# Side-chain substitutions in a minibinder against UPF0235 protein C15orf40-like

The surface covered by the binder lay on the Branchiostoma UPF0235 protein C15orf40-like. It comprised a strand running into a short loop, a proline-rich loop leading into a helix, and a loop bearing lysine and arginine. All structures and binding effects described here were computed, and none was measured experimentally.

Target sequence: MPKKQSARGRGKAEKARATTEPVTQASPVTQGKDGSILVAIHAKPGAKANAITDVTAETVGVQIAAPPAEGEANAELCRYLAAVLEVKKSAVSLERGAKSREKSVRVDAPGTTVDVILQRIKAETS

Starting binder, 64 residues: QFADPMYDDFGPAVYLLEKIGDRYYAITIELDEDDPNIIEEVSIRRVTKKEYRYYKKRGYKVIQ

Each trial modified the best design so far, called the reference, and was compared with it.

## Trial 1: D8F and E30N

The variant carrying D8F and E30N had lower predicted affinity than the reference, the starting design. Binder Asp8 had rested on target Pro68, while binder Glu30 had packed on target Pro45 and formed a salt bridge with Arg101. Both substitutions removed a negative charge, and one added a bulky ring. The variant could not be placed reliably, leaving the cause unresolved.

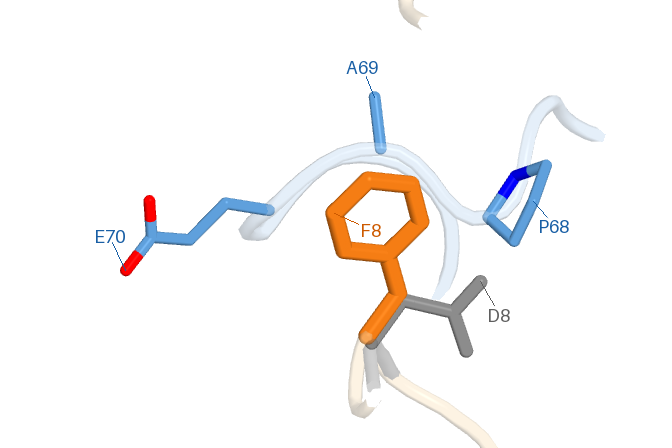
D8F beside target Pro68, Ala69 and Glu70, with the old side chain gray, the new one orange and target residues blue. In every panel, a dashed line is a polar contact in that particular model; only those that persist from model to model count as bonds in the text.

## Trial 2: R45Y

R45Y probably made a worse binder, according to the prediction. Binder Arg45, on the third strand, had hydrogen-bonded to the backbone of target Gly46 and packed on Lys48. No dependable pose emerged for tyrosine, whose rigid ring may have been less able to follow this loop.

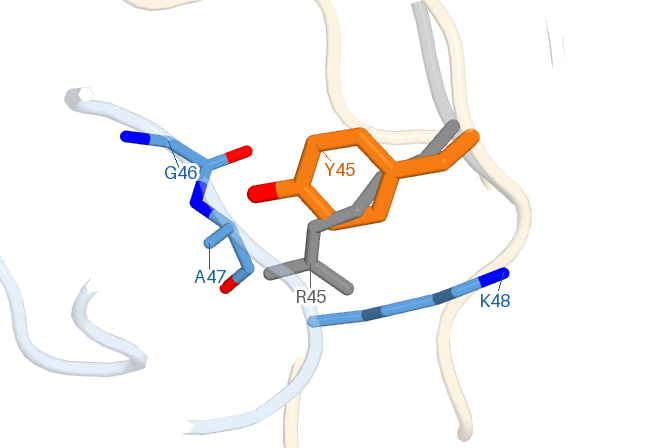
R45Y near target Gly46, Ala47 and Lys48.

## Trial 3: D8S

The binder was changed by D8S, with essentially no net effect on computed binding. Serine packed on target Pro68 as aspartate had, although binder Tyr15 lost contact with target Pro45. This loop position apparently did not require a charge. The reference was retained.

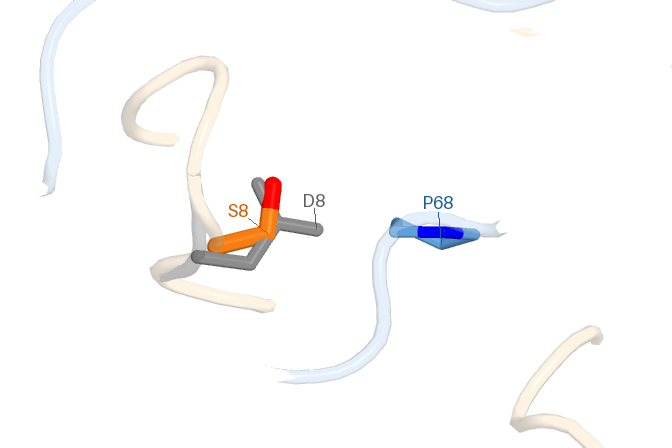
D8S beside target Pro68.

## Trial 4: M6L, T28N and E33L

Binding was modelled for M6L, T28N and E33L, which together hurt it severely. Binder Met6 had touched target Pro68, and binder Thr28 had touched target Pro45. Binder Glu33 had hydrogen-bonded to target Ser100 and paired with Arg101, polar interactions that a leucine side chain cannot make. With no reliable pose, the loss could not be assigned to one substitution.

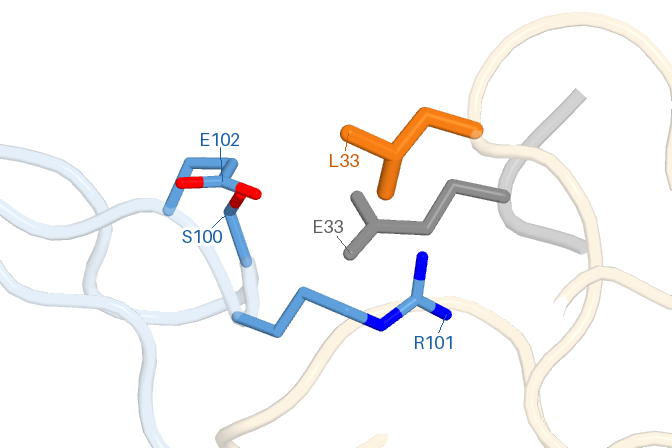
E33L near target Ser100, Arg101 and Glu102.

## Trial 5: D9T

The D9T substitution compromised predicted affinity for the target. Binder Asp9, in a loop, had hydrogen-bonded to the backbone of target Glu72, Ala73 and Asn74 at the start of a helix. Exposed backbone NH groups make such a site well suited to a carboxylate. Threonine, neutral and branched, probably capped the helix less well, though its placement was uncertain.

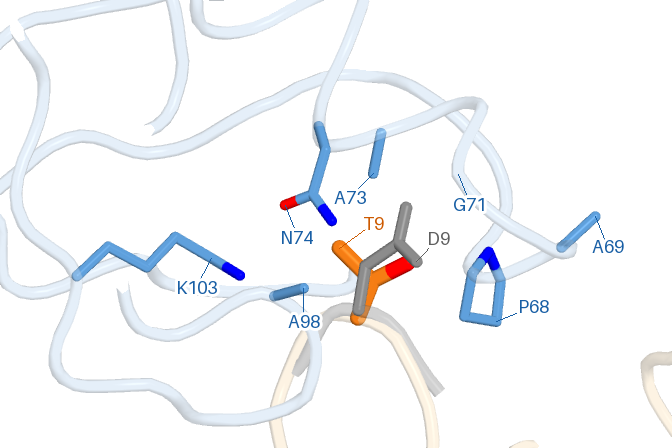
D9T among target Pro68, Gly71, Ala73, Asn74 and Lys103.

## Trial 6: D9R and E33R

The variant with D9R and E33R had far lower predicted affinity than the reference. Both substitutions reversed a charge, one in the residue that had capped the target helix and the other in a partner of target Arg101. Repulsion was a plausible explanation, but there was no trustworthy pose to confirm it.

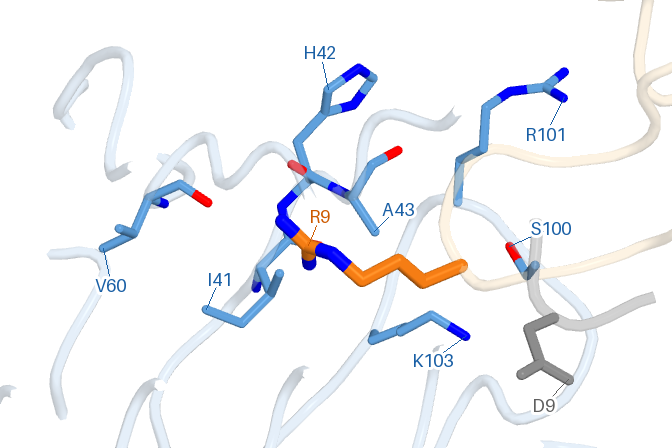
D9R, with the variant laid onto the earlier design's pose, near target His42, Ala43, Arg101 and Lys103.

## Trial 7: E30A

E30A was predicted to make a better binder. On the binder's second strand, alanine gave up the salt bridge to target Arg101 and the contact with Pro45, but still packed on Arg101. Binder Glu40 also came close to the like-charged target Glu102. These contacts did not explain the gain, although a small side chain may have spared the cost of burying a carboxylate. E30A was carried into the reference.

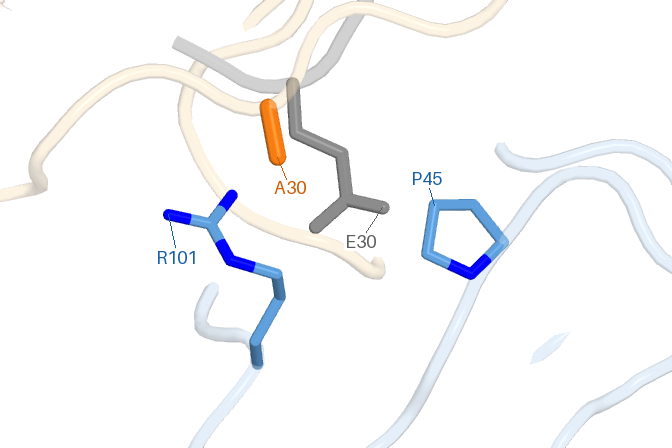
E30A beside target Pro45 and Arg101.

## Trial 8: M6Q, D8N and R45Q

The binder was changed by M6Q, D8N and R45Q, and computed binding was enhanced. Binder Met6 had only grazed target Ala69, whereas Gln6 packed on Pro68. Binder Asn8 added a hydrogen bond to the backbone of target Pro68, which an amide can donate and a carboxylate cannot.

Binder Gln45 exchanged arginine's bond to target Gly46 for bonds to Gln63 and the backbone of Ala47 and Lys48. Binder Tyr55 also engaged target Ala47 and Pro67, while binder Asp9 and Phe10 lost contact with target Pro68. The amides seemed well matched to exposed loop backbone, though none was tested alone. All three were carried forward.

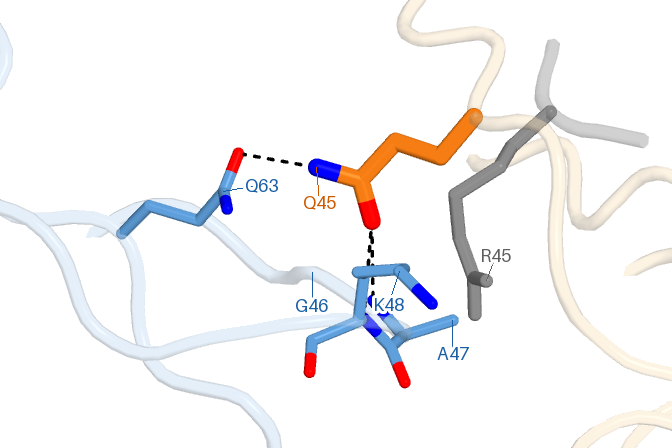
R45Q among target Gly46, Ala47, Lys48 and Gln63.

## Trial 9: E40V, Y54W and Y55F

Binding was modelled for E40V, Y54W and Y55F, which together hurt it. Binder Val40 lost glutamate's salt bridge with target Arg101. In the binder's helix, Trp54 packed on target Pro67, which tyrosine had only brushed. Binder Phe55, lacking a hydroxyl, lost the hydrogen bond to target Ala47 and the packing around it, and binder Arg58 lost its salt bridge with target Glu72. The polar losses may have outweighed the new contacts.

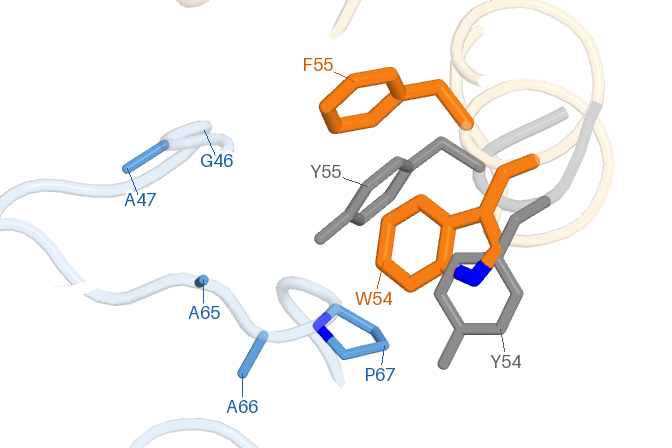
Y55F and Y54W near target Gly46, Ala47 and Pro67.

## Trial 10: G11E and T28L

The G11E and T28L pair severely compromised predicted affinity. Binder Gly11 had lain lightly against target Lys99, Ser100 and Arg101, and binder Thr28 had packed on target Pro45. Both replacements were larger, so crowding was a possible cause, but the complex could not be modelled with confidence.

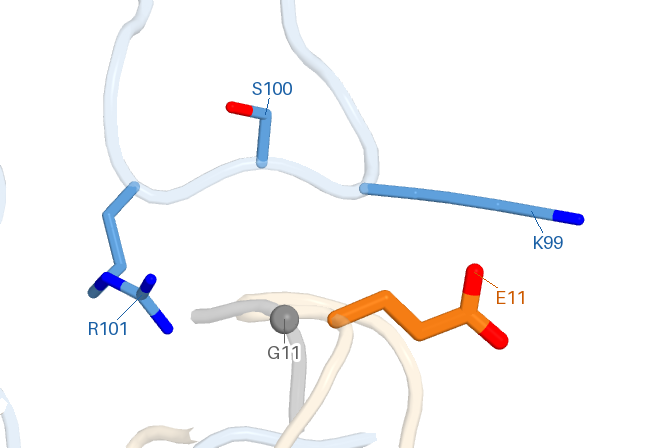
G11E beside target Lys99, Ser100 and Arg101.

## Trial 11: A13V and S43K

The variant with A13V and S43K had higher predicted affinity than the reference. Neither original strand residue had made steady contact. Binder Val13 now packed on target Pro45, and binder Lys43 on target Gly46. New backbone hydrogen bonds joined binder Asp9 to target Ser100 and binder Gly11 to target Lys99. The larger side chains probably filled unused space, and both entered the reference.

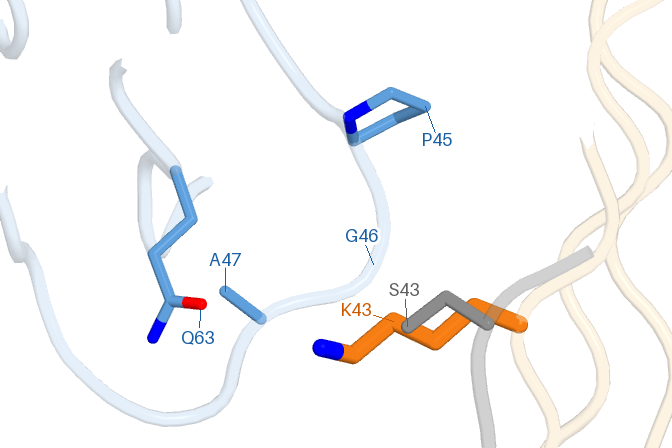
S43K near target Pro45, Gly46, Ala47 and Gln63.

## Trial 12: F10L and D32P

F10L with D32P was predicted to make a worse binder. Binder Phe10 had packed on target Ala43, Lys44, Pro45, Ala73 and Arg101. Leucine kept the packing on Pro45 and Ala73 and a backbone bond to Arg101. Binder Pro32, like aspartate, scarcely reached target Arg101, and neighboring Glu33 lost its hold on that residue. Proline may have constrained the loop unfavorably, but its effect was not isolated.

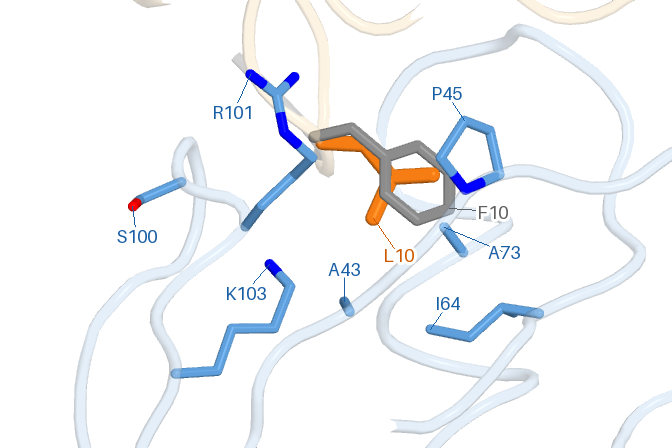
F10L among target Ala43, Pro45, Ala73 and Arg101.

## Trial 13: Y7R, F10K and R58I

The binder was changed by Y7R, F10K and R58I, and computed binding was greatly impaired. The binder adopted a different pose, in which Arg7 and Lys10 had no steady contacts. Binder Tyr7 had only skimmed target Glu70, but Phe10 had occupied a largely nonpolar site, presumably a poor setting for lysine. Binder Ile58 packed on target Glu72, where arginine had formed a salt bridge.

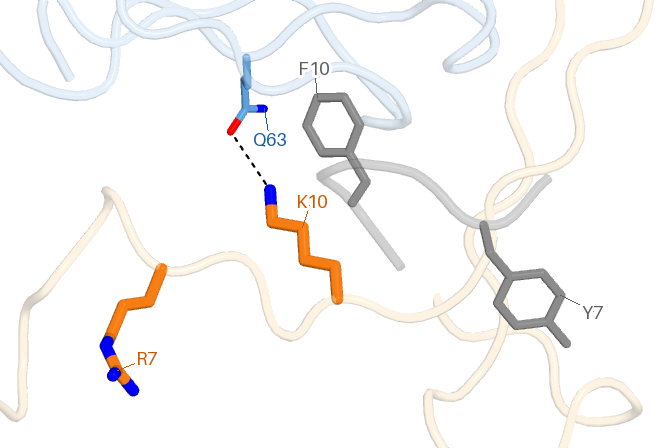
F10K and Y7R, with the old binder laid onto the new pose and target Gln63 drawn.

## Trial 14: D9Q, F10L and E51M

Binding was modelled for D9Q, F10L and E51M, which together hurt it. Binder Gln9 still bonded to the backbone of target Ala73 and Asn74, but lacked aspartate's charge and its bonds to Gly71 and Ser100. Binder Leu10 again covered less surface than phenylalanine, and binder Met51 gave up a salt bridge with target Lys48. A weaker helix cap and the lost ion pair were both plausible causes.

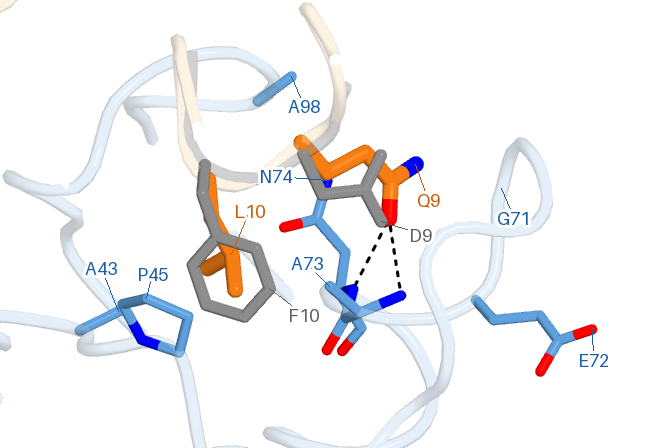
D9Q and F10L near target Pro45, Gly71, Ala73 and Asn74.

## Trial 15: F10H and K43R

The F10H and K43R pair compromised predicted affinity. Binder His10 kept packing on target Ala43, Pro45 and Ala73, but not on Lys44 or Arg101. Binder Arg43 traded contact with target Gly46 for hydrogen bonds to Gln63 and the Pro45 backbone. Placing a polar ring in a nonpolar site may have cost more than these bonds returned.

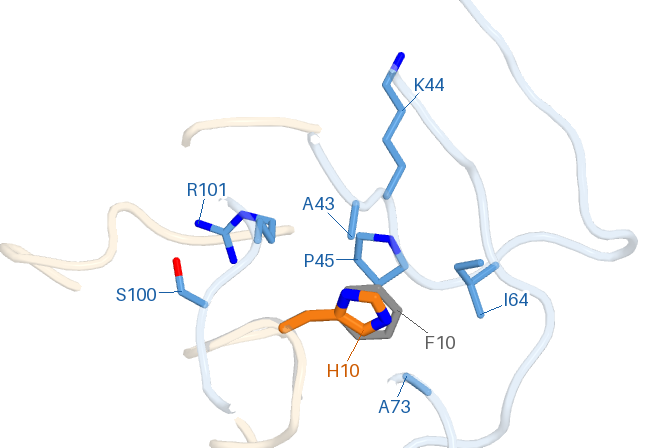
F10H among target Ala43, Lys44, Pro45, Ala73 and Arg101.

## Trial 16: E41I

The E41I variant had lower predicted affinity than the reference. Binder Glu41, on the third strand, had hydrogen-bonded to target His42, whereas isoleucine found no steady partner. Binder Gln6 also left target Pro68, and binder Glu33 lost its salt bridge with target Arg101. This single substitution suggested that a polar group facing His42 helped to seat the binder.

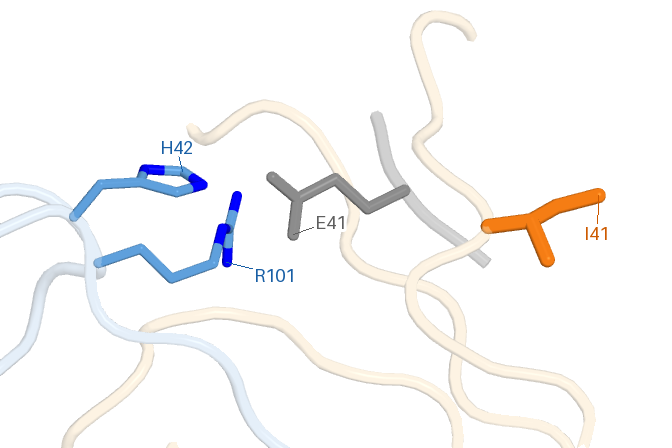
E41I near target His42 and Arg101.

## Trial 17: F10L and L31V

F10L with L31V was predicted to make a better binder. Binder Leu10 packed on target Pro45 and Ala73, and binder Val31 kept leucine's backbone bond to target Arg101. Binder Ala30, Glu41 and Tyr60 gained packing on target Pro45, Lys44 and Ala47, respectively, while binder Glu33 lost its bonds to target Ser100 and Arg101.

The same gains had appeared in trial 12, so they did not explain the result. Valine's preference for strands may have helped, but the effect of F10L evidently depended on, or was outweighed by, its companions. Both substitutions were kept.

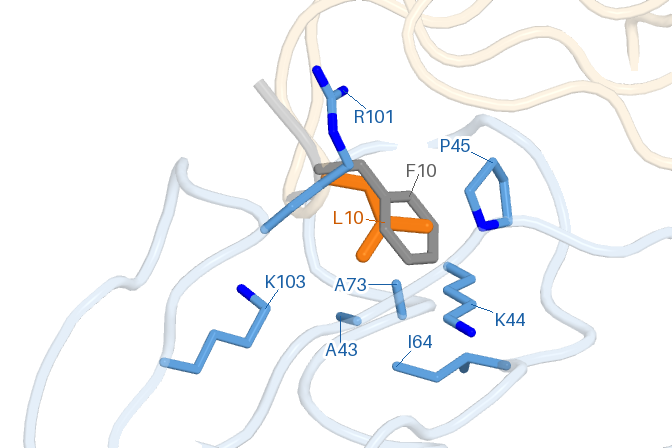
F10L among target Ala43, Pro45, Ile64, Ala73 and Arg101.

## The final design

The best design overall came from trial 17 and carried M6Q, D8N, F10L, A13V, E30A, L31V, S43K and R45Q. It was predicted to bind far better than the starting design, with a confidently modelled interface.

Final binder: QFADPQYNDLGPVVYLLEKIGDRYYAITIAVDEDDPNIIEEVKIQRVTKKEYRYYKKRGYKVIQ

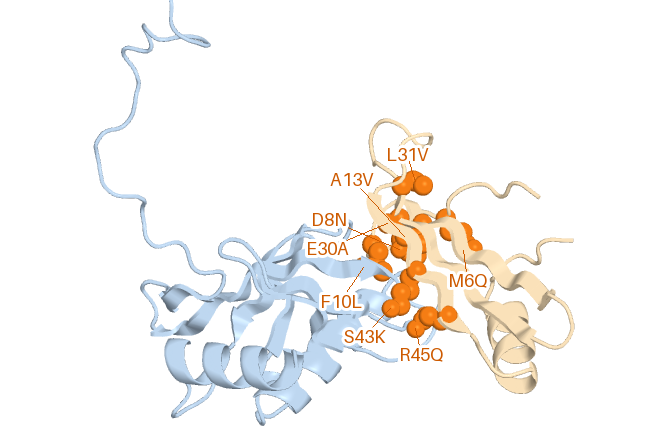
The final complex, with the target pale blue, the binder pale orange and side chains that differ from the start shown as orange spheres.

## What this target wants from a binder

The predictions favored aspartate at binder position 9 to cap the target helix, and leucine or phenylalanine at position 10 against target Pro45 and Ala73. Compact residues, binder Val13, Thr28 and Ala30, surrounded target Pro45. Target Arg101 was held by backbone bonds from binder positions 10, 12 and 31 and a salt bridge from Glu40.

Around this core, the favored designs offered polar partners: binder Asn8 for the backbone of target Pro68, Gln45 and Tyr55 for the target's Ala47–Lys48 loop, Glu41 for target His42, Lys43 for target Gln63, and Glu51 for target Lys48. Much of this evidence came from combined substitutions.

The predictions disfavored replacing binder Asp9 or Glu41 and putting tyrosine at position 45. Less certainly, they argued against polar or charged residues at position 10, larger ones at 11 and 28, and positive charge facing target Arg101.